The target is the LexA repressor DNA-binding domain-containing protein from Bacillus.

Target sequence: MRKITERQFETLQVIENYINEKGFAPTYRELMNMLGLTSPSTVKGLLDALKRKEYVTWEAGSPRTLKVIK

Starting antibody Fv, with VH and VL each numbered sequentially: VH: QVQLVQSGGGVVQPRRSLRLSCAASGFTFSGYSMHWVRQAPGKGLEWVAVIFLGGNNKYYADSVKGRFTVSRDNSKNTLYLQMNSLRAEDTSVYYCARGLVPDGDVSEYGGNLDTWGQGTLVTVSS VL: QPVLTQPPSASGSPGQRVTISCSGSSSFSGKAYFNWYQQLPGTAPKLLIYSNNQRPSGVPDRFSGSKSGTSASLAISGLQSEDEAVYYCAAAPGPLSARIVFGGGTKLTVL

Modelled complex:
């Protein structure tokens, strides 16, 4: 099991709840807005960390493919 | 020392509004999720709402959704619950509490509430 | 509808061991982490056990938690009169849920 920060945990919850509600993945901009962040690089850093910890995956270059690994 | 001090309760008529406050000290407030939990007289605990770190990510119990709004002001270290369209069944002691991500596999887990305020009574009565 | 079921009451004599059960409905994951809260009369709840079996600083080791599948148990050994309280189990109803489900509470009486 891989320990995560409070912000990383919030990021997972936001992604999962968006997908459950909308039926598709959020974009980086939508995720940025839901987390209250102003920088795309901060969102990328969160997602990269979660991917290294095997909590998320996506298809590079394909929008709306972000998902939580269960 | 981590502390949550609550204010804003009282007696109100049905369909009126009330705002509860919860002042935090002794920790970096903006780094934690914050929860509201209520307890009707003589009854058990009922989770009400959560708000995450920056204040944009919020979730509510179905019983209050659309009527209650949780918010936070991280510059004032204060958590709020705006309660609109109050009903008799909203009569409860309202607690604020700090959420904590557990050690272990978080993919299967919701947080724990490691610090609680003293509680504020809200009575909705005609 | 996720539900945590606890017996409404429990009792024991000073020095004895008491267990309080908490049964999760089928919607709970077998990986759910259970927390326990103690509420002394007239006071706010206090975190007693987190992550199934962990004690916060200041909680005596005579309090212990365990989990089996979707059920949890709180054990209190060496029962004392100050243990008379209501005990609540709690867990998230699903993976990554922001919500908390509380059990109905168990009123422990020390005889």
């Amino acid at each position: 099991m891989r320990k995560i920060t409070e912000r990383q945990f919030e990021t997972l919850q936001v992604i999962e709840n968006y997908i459950n509600e909308k039926g598709f993945a959020p974009t980086y901009r939508e995720l940025m807005n839901m987390l209250g962040l102003t920088s795309p690089s901060t969102v990328k850093g969160l997602l990269d960390a979660l991917k290294r910890k095997e909590y998320v995956t996506w298809e590079a270059g394909s929008p709306r493919t972000l998902k939580v690994i269960k | 020392q981590v502390q949550l001090v609550q204010s804003g309760g009282g007696v109100v008529q049905p369909r009126r509004s009330l705002r509860l406050s919860c002042a935090a000290s002794g920790f970096t407030f903006s780094g934690y999720s914050m929860h509201w939990v209520r307890q009707a007289p003589g009854k058990g605990l009922e989770w009400v709402a959560v708000i995450f770190l920056g204040g944009n990510n919020k979730y509510y119990a179905d019983s209050v959704k659309g009527r209650f709004t949780v918010s936070r002001d991280n510059s004032k270290n204060t958590l709020y619950l705006q309660m609109n369209s109050l009903r008799a069944e909203d009569t409860s002691v309202y607690y604020c509490a700090r959420g904590l991500v557990p050690d272990g596999d978080v993919s299967e887990y919701g947080g724990n509430l490691d610090t609680w305020g003293q509680g504020t009574l809200v009575t909705v009565s005609s | 509808q996720p539900v945590l079921t606890q017996p409404p009451s429990a009792s024991g004599s000073p020095g004895q061991r008491v267990t309080i059960s908490c049964s999760g409905s089928s919607s709970f994951s077998g990986k759910a982490y259970f927390n326990w809260y103690q509420q002394l009369p007239g006071t706010a709840p206090k975190l007693l056990i987190y992550s199934n079996n962990q004690r916060p600083s200041g909680v005596p080791d005579r309090f212990s938690g365990s989990k089996s599948g979707t059920s949890a148990s709180l054990a209190i050994s060496g029962l004392q009169s100050e243990d008379e309280a209501v005990y609540y189990c709690a867990a998230a109803p699903g993976p990554l849920s922001a919500r908390i489900v509380f059990g109905g509470g168990t009123k422990l009486t020390v005889l």

All structures and binding effects described here are predicted by computation, not measured.

Step 1. VH Tyr32 only grazes target Glu6, while VH Phe52 rests against target Phe9, Glu10 and Gln13. In what direction, if any, would VH Y32K/F52L move binding?

Prediction: Upward, and this becomes the parent sequence on which the next replacements are made. VH Lys32 forms a salt bridge with target Glu6, while VH Leu52 touches only target Glu10. New hydrogen bonds join the VH Leu53 backbone to target Glu10 and VH Asn57 to the target Met34 backbone. These polar gains may outweigh the lost aromatic packing.

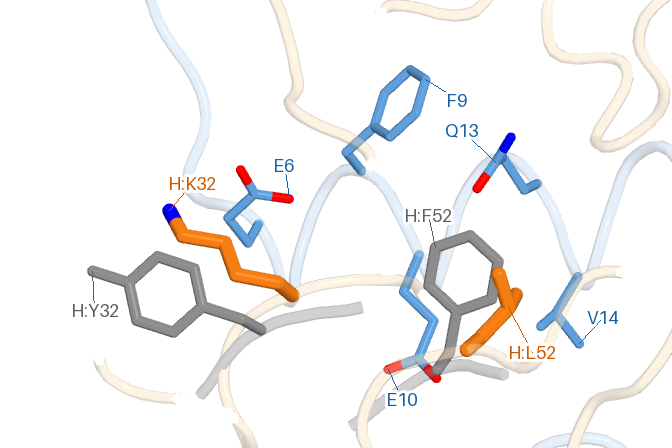
VH Y32K/F52L near target Glu6, Phe9, Glu10 and Gln13, with old side chains gray, new ones orange and target residues blue. Here and below, any dashes link polar atoms that lie close in one sampled model; some don't hold up in repeat predictions, and the text doesn't count them.

Step 2. VH Leu52 touches target Glu10, VH Val101 touches target Glu6 and Phe9, and VH Glu108 has no lasting target contact. With VH L52F/V101F/E108Y, is binding tightened or loosened?

Prediction: Seemingly neither, so the parent sequence stays. VH Phe52 adds target Gln13, VH Phe101 adds target Thr5, and VH Tyr108 finds no steady partner. The VH Lys32 salt bridge and VH Leu53 hydrogen bond disappear, perhaps cancelling the added contacts.

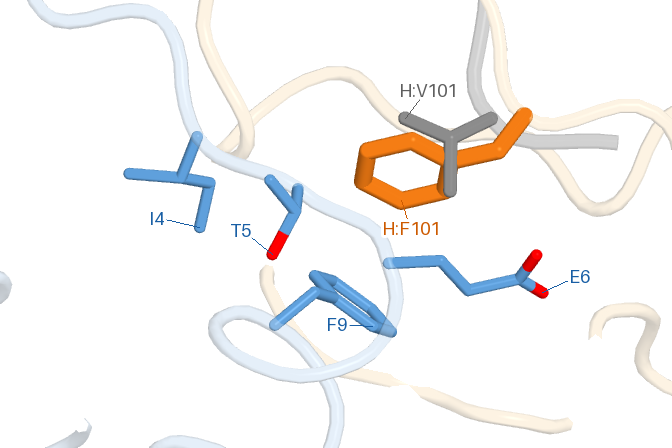
VH V101F near target Thr5, Glu6 and Phe9, with the old binder overlaid on the new pose.

Step 3. VH Leu53 contacts target Glu6 and Glu10, VH Asn57 target Val14 and Met34, and VH Tyr59 target Asn17. Is VH L53T/N57Y/Y59W a gain, a loss or neutral for binding?

Prediction: Loss, and the replacements are dropped. VH Thr53 hydrogen-bonds to target Glu10 and VH Tyr57 to target Asn17, which VH Trp59 also touches. These bonds apparently fail to repay the lost packing on target Glu6 and the lost bond to the target Met34 backbone.

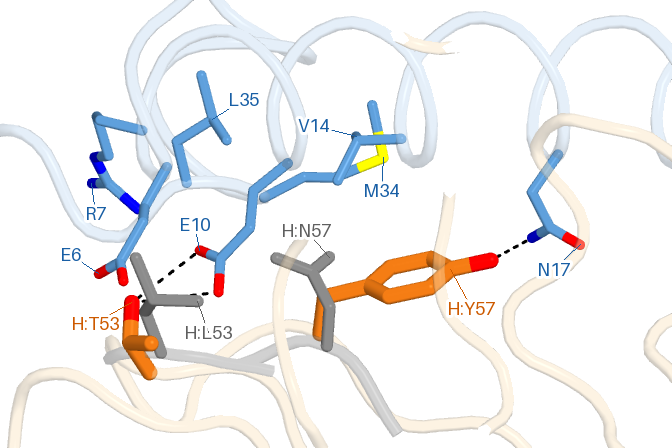
VH L53T/N57Y near target Glu6, Glu10, Val14, Asn17 and Met34.

Step 4. VH Asp103 brushes target Lys3, VH Val106 sits against target Ile4, Phe9 and Tyr55, and VL Leu96 against target Phe9, Leu12, Gln13 and Glu16. Which way, if any, would VH D103N/V106L with VL L96V move binding?

Prediction: It stays put, as does the parent sequence. Both new VH residues keep the same partners, and VL Val96 loses only target Gln13. These conservative replacements probably preserve enough hydrophobic contact.

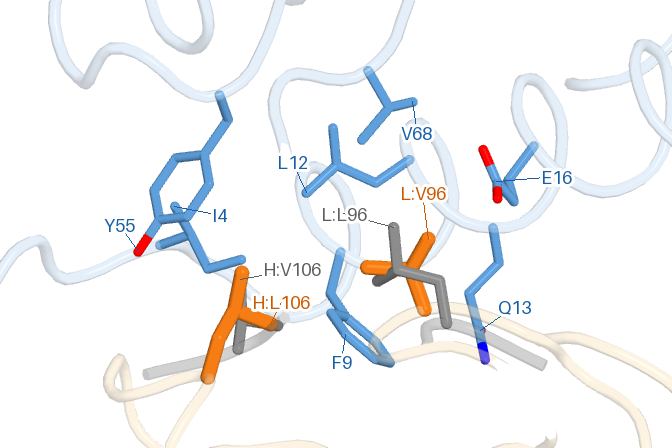
VH V106L and VL L96V near target Ile4, Phe9, Leu12 and Tyr55.

Step 5. VH Gly31, VL Lys31 and VL Ser97 scarcely reach target Glu6, Lys70 and Gln13, respectively. Does VH G31T with VL K31R/S97F tighten or loosen binding?

Prediction: Neither, it seems, and nothing is carried forward. VH Thr31 meets target Glu6, and VL Phe97 lies against target Glu16 and Asn20. However, VL Arg31 brings its positive charge close to target Lys70, and repulsion may offset the new packing.

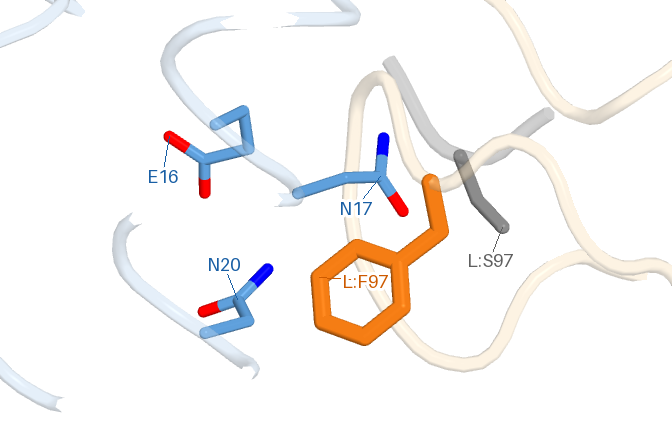
VL S97F near target Glu16, Asn17 and Asn20.

Step 6. VH Leu52 touches target Glu10, VH Val106 target Ile4, Phe9 and Tyr55, and VH Tyr109 target Phe9. Would you label VH L52Y/V106I/Y109F a gain, a loss or neutral?

Prediction: Gain, giving a new parent sequence. VH Tyr52 spans target Phe9, Glu10 and Gln13, hydrogen-bonding to the last. VH Ile106 keeps the same partners, and VH Phe109 extends to target Ile4 and Glu6. Target Glu6 trades its salt bridge with VH Lys32 for hydrogen bonds with VH Ser33. Fuller packing around target Phe9 plausibly helps, though no single replacement can be credited.

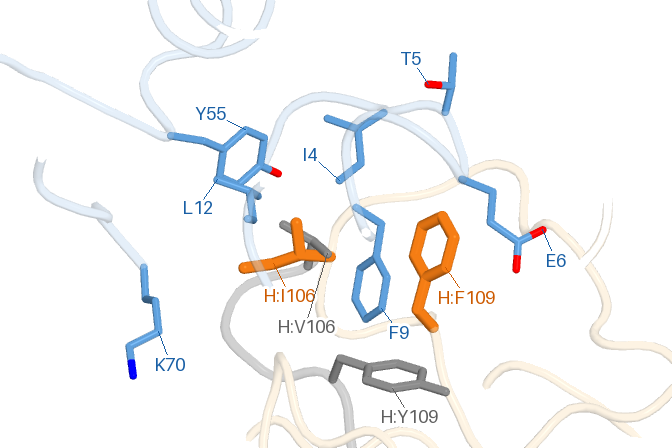
VH V106I/Y109F near target Ile4, Glu6, Phe9 and Tyr55.

Step 7. VH Lys32 now only grazes target Glu6, and VH Gly99 makes no steady target contact. In what direction, if any, would VH K32Y/G99R move binding?

Prediction: Upward, and the variant becomes the parent sequence. VH Arg99 forms a salt bridge with target Glu6, while the restored VH Tyr32 has no lasting target contact. The VH Ile106 backbone gains a hydrogen bond to target Tyr55, and VL Leu96 reaches target Lys70. Giving the glutamate a positive partner again is a likely reason, although the two replacements are not separated.

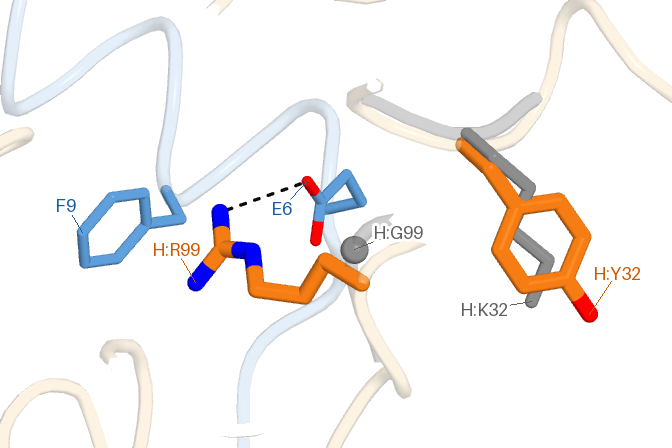
VH K32Y/G99R near target Glu6 and Phe9.

Step 8. VL Pro95 lightly touches target Glu16 and Lys70, and VL Ala98 brushes target Gln13. With VL P95R/A98N, is binding tightened or loosened?

Prediction: Loosened, by the look of it, so the parent sequence stays. VL Arg95 forms a salt bridge with target Glu16 and a hydrogen bond to the target Lys70 backbone, while VL Asn98 makes little contact. Meanwhile VH Asn57, Tyr59 and Asp103 lose interactions with target Gln13, Asn17 and Lys3, respectively. The local gain may come at the expense of the VH fit.

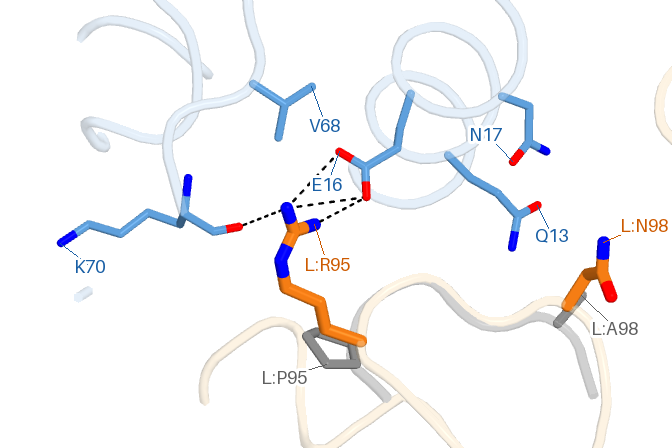
VL P95R/A98N near target Gln13, Glu16, Asn17 and Lys70.

Step 9. VH Tyr52 covers target Phe9 and Glu10 and hydrogen-bonds to target Gln13. VL Leu96 contacts target Phe9, Leu12, Glu16 and Lys70, and its backbone bonds to target Gln13. Is VH Y52F with VL L96I a gain, a loss or neutral?

Prediction: Loss, and neither is kept. VH Phe52 retains the packing but lacks the hydrogen-bonding hydroxyl. VL Ile96 leaves target Phe9 and Glu16 and reaches target Val68. Target Gln13 loses hydrogen bonds from both positions and from VH Asn57, which may explain the decline.

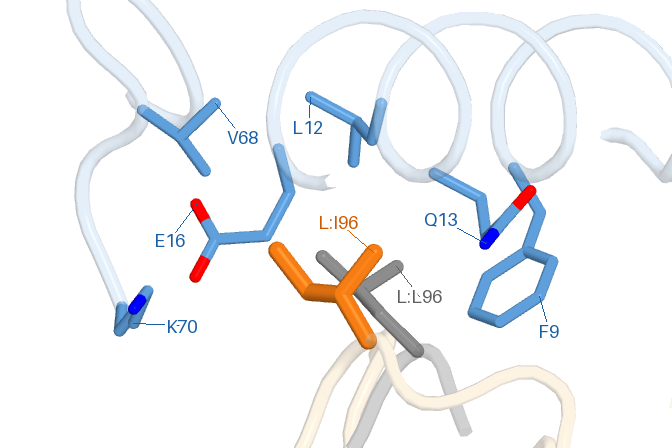
VL L96I near target Phe9, Leu12, Gln13 and Val68.

Step 10. VH Leu53 lies against target Glu6 and Arg7, and VL Ala98 grazes target Gln13. Which way, if any, would VH L53H with VL A98N move binding?

Prediction: Sharply downward, leaving the parent sequence unchanged. VH His53 keeps only target Arg7, and VL Asn98 again contributes little contact. VH Tyr52 slips off target Phe9, and packing on target Lys3 and Lys70 is reduced. The rigid, polar histidine may fit less well than leucine, but VL A98N, also present in step 8, could share the blame.

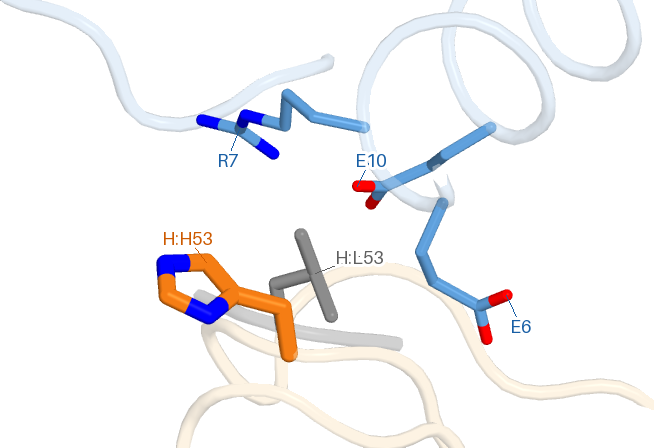
VH L53H near target Glu6, Arg7 and Glu10.

Step 11. VH Tyr52 and VL Leu96 both touch target Phe9 and hydrogen-bond to target Gln13. Does VH Y52F with VL L96T tighten or loosen binding?

Prediction: It looks greatly loosened, and the variant is set aside. VH Phe52 loses target Gln13, and VL Thr96 only skims target Phe9, Leu12, Gln13 and Glu16. This variant differs from that of step 9 only at VL position 96, suggesting that small, polar threonine covers this largely hydrophobic patch less well than isoleucine.

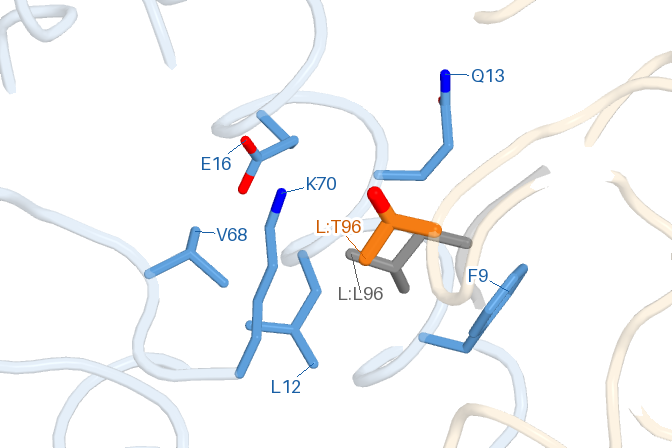
VL L96T near target Phe9, Leu12, Gln13 and Glu16.

Step 12. VH Arg99 pairs with target Glu6, and VH Ile106 contacts target Ile4, Phe9, Tyr55 and Lys70. Does VH R99K/I106L count as a gain, a loss or neutral?

Prediction: A large loss, so the parent sequence stands. VH Lys99 keeps the salt bridge, but VH Leu106 loses target Lys70 and the backbone hydrogen bond to target Tyr55. Side-chain shape seems to matter even when charge and hydrophobicity are conserved. Leucine appears tolerated at VH position 106 in step 4, so losing arginine's broad guanidinium group may contribute.

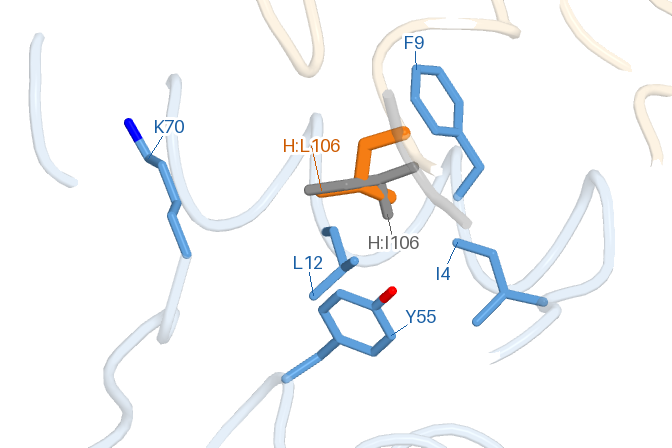
VH I106L near target Ile4, Phe9, Tyr55 and Lys70.

Step 13. VH Tyr52 spans target Phe9, Glu10 and Gln13, and VH Asp105 touches target Arg2. In what direction, if any, would VH Y52N/D105Q move binding?

Prediction: Steeply downward, and both are dropped. VH Asn52 hydrogen-bonds to target Glu10 but reaches neither target Phe9 nor Gln13, while VH Gln105 shifts to target Lys3. A short amide probably cannot replace the ring's broad contact with the helix.

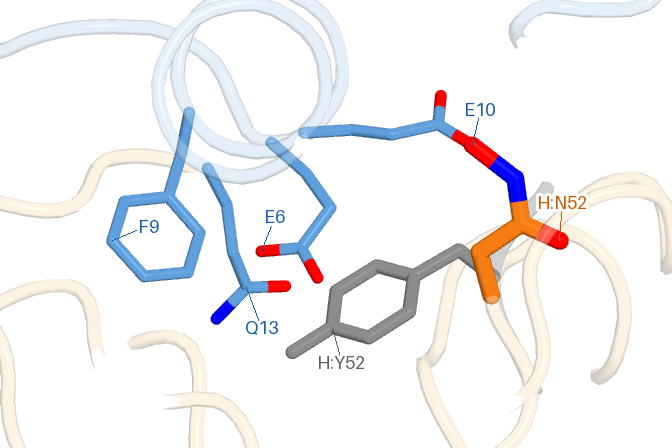
VH Y52N near target Phe9, Glu10 and Gln13.

Step 14. VH Tyr52 holds the same contacts, while VH Asn56 skims target Asn33 through Gly36. With VH Y52Q/N56A, is binding tightened or loosened?

Prediction: Loosened, apparently, and the parent sequence remains. VH Gln52 touches target Glu10 and keeps a hydrogen bond to target Gln13 but misses target Phe9. VH Ala56 just brushes target Met34. The hydrogen bond seems insufficient without the ring, though the alanine may also play a part.

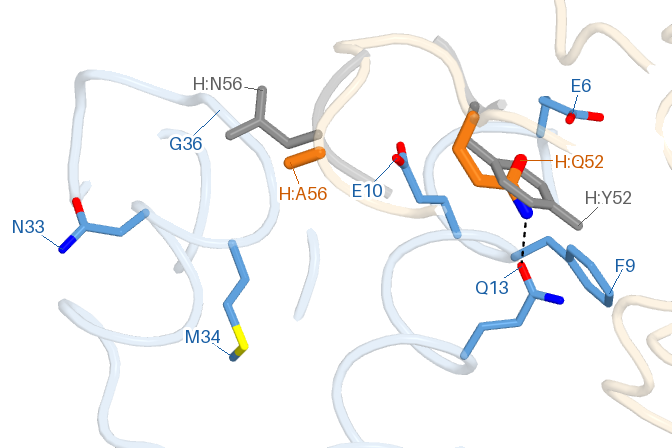
VH Y52Q/N56A near target Phe9, Glu10, Gln13 and Met34.

Step 15. VH Ser33 hydrogen-bonds to target Glu6 through backbone and side chain, and VH Phe109 rests on target Ile4, Thr5, Glu6 and Phe9. Is VH S33H/F109S a gain, a loss or neutral?

Prediction: A heavy loss, not carried forward. VH His33 touches target Glu6 without those bonds, and VH Ser109 retains only target Phe9, which VH Ile106 now loses. Both the missing hydrogen bonds and the thinner hydrophobic packing probably hurt.

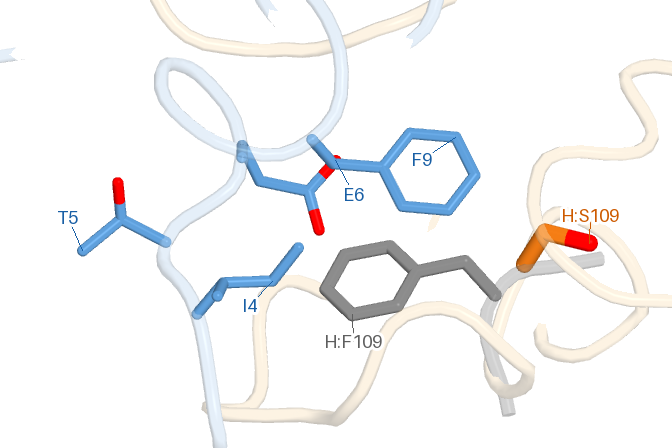
VH F109S near target Ile4, Thr5, Glu6 and Phe9.

Step 16. VH Tyr52 lies across target Phe9, Glu10 and Gln13, and VH Asp105 meets target Arg2. Which way, if any, would VH Y52N/D105W move binding?

Prediction: Far downward, so the parent sequence is retained. VH Trp105 spreads over target Lys3, Ile4 and Thr5, but VH Asn52 again holds only target Glu10. The resemblance to step 13 points to the missing tyrosine, although both variants also remove an aspartate near positively charged target residues.

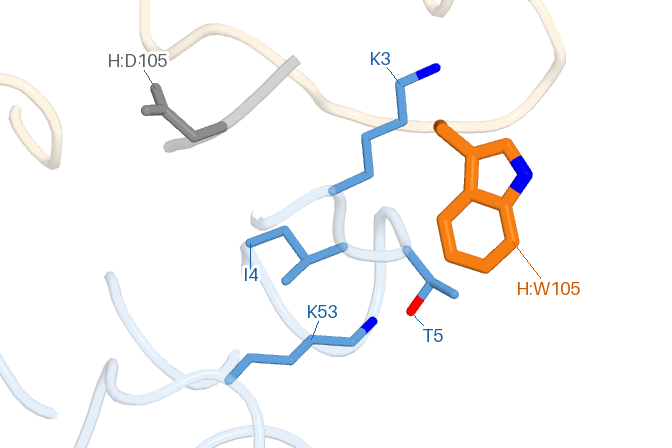
VH D105W near target Lys3, Ile4 and Thr5, with the old binder overlaid on the new pose.

Step 17. VH Tyr52 hydrogen-bonds to target Gln13, VH Asp103 forms a salt bridge with target Lys3, and VH Phe109 covers target Ile4, Thr5, Glu6 and Phe9. Would you label VH Y52F/D103S/F109Y a gain, a loss or neutral?

Prediction: A large loss, and none is kept. VH Phe52 loses target Gln13, and VH Ser103 touches target Lys3 without pairing its charge. VH Tyr109 gains a hydrogen bond to the target Ile4 backbone, but VH Ile106 loses target Phe9 and its bond to target Tyr55. The new bond probably cannot offset these combined losses.

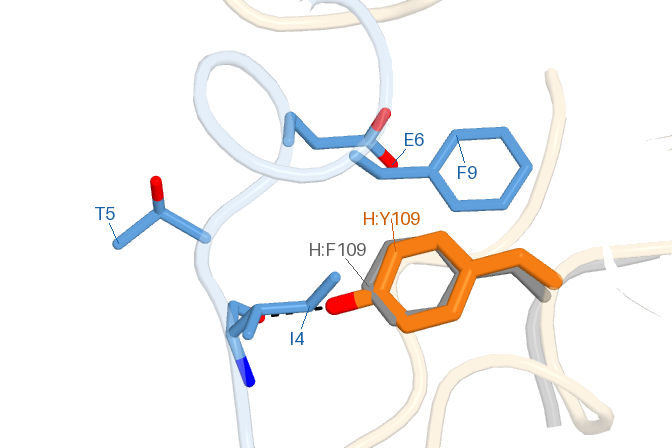
VH F109Y near target Ile4, Thr5, Glu6 and Phe9.

The best design overall comes from step 7 and carries VH F52Y/G99R/V106I/Y109F relative to the start. It is predicted to bind far better than the starting antibody, with moderate confidence in the modelled interface.

Final sequence: VH: QVQLVQSGGGVVQPRRSLRLSCAASGFTFSGYSMHWVRQAPGKGLEWVAVIYLGGNNKYYADSVKGRFTVSRDNSKNTLYLQMNSLRAEDTSVYYCARRLVPDGDISEFGGNLDTWGQGTLVTVSS VL: QPVLTQPPSASGSPGQRVTISCSGSSSFSGKAYFNWYQQLPGTAPKLLIYSNNQRPSGVPDRFSGSKSGTSASLAISGLQSEDEAVYYCAAAPGPLSARIVFGGGTKLTVL

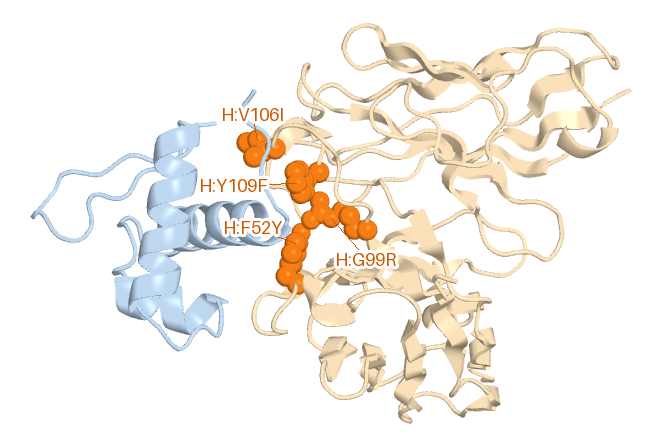
The final complex, with the target pale blue, the binder pale orange and side chains that differ from the start as orange spheres.

For this target, the predictions favor hydrophobic packing around its Phe9, flanked by polar partners for its Glu6 and Gln13. Tyrosine at VH position 52 offers both a ring and a hydrogen-bonding hydroxyl, while VH Ile106, VH Phe109 and VL Leu96 cover the patch formed by target Ile4, Phe9, Leu12 and Tyr55. Target Glu6 is best served by positively charged VH Arg99, small, hydrogen-bonding VH Ser33 and aliphatic VH Leu53, and target Lys3 by acidic VH Asp103.

Because the replacements come in groups, these individual preferences remain inferences. The predictions argue against removing the ring or hydroxyl of VH Tyr52, placing small polar residues at VH position 109 or VL position 96, assuming that similar side chains are interchangeable, and adding peripheral contacts at the cost of established ones.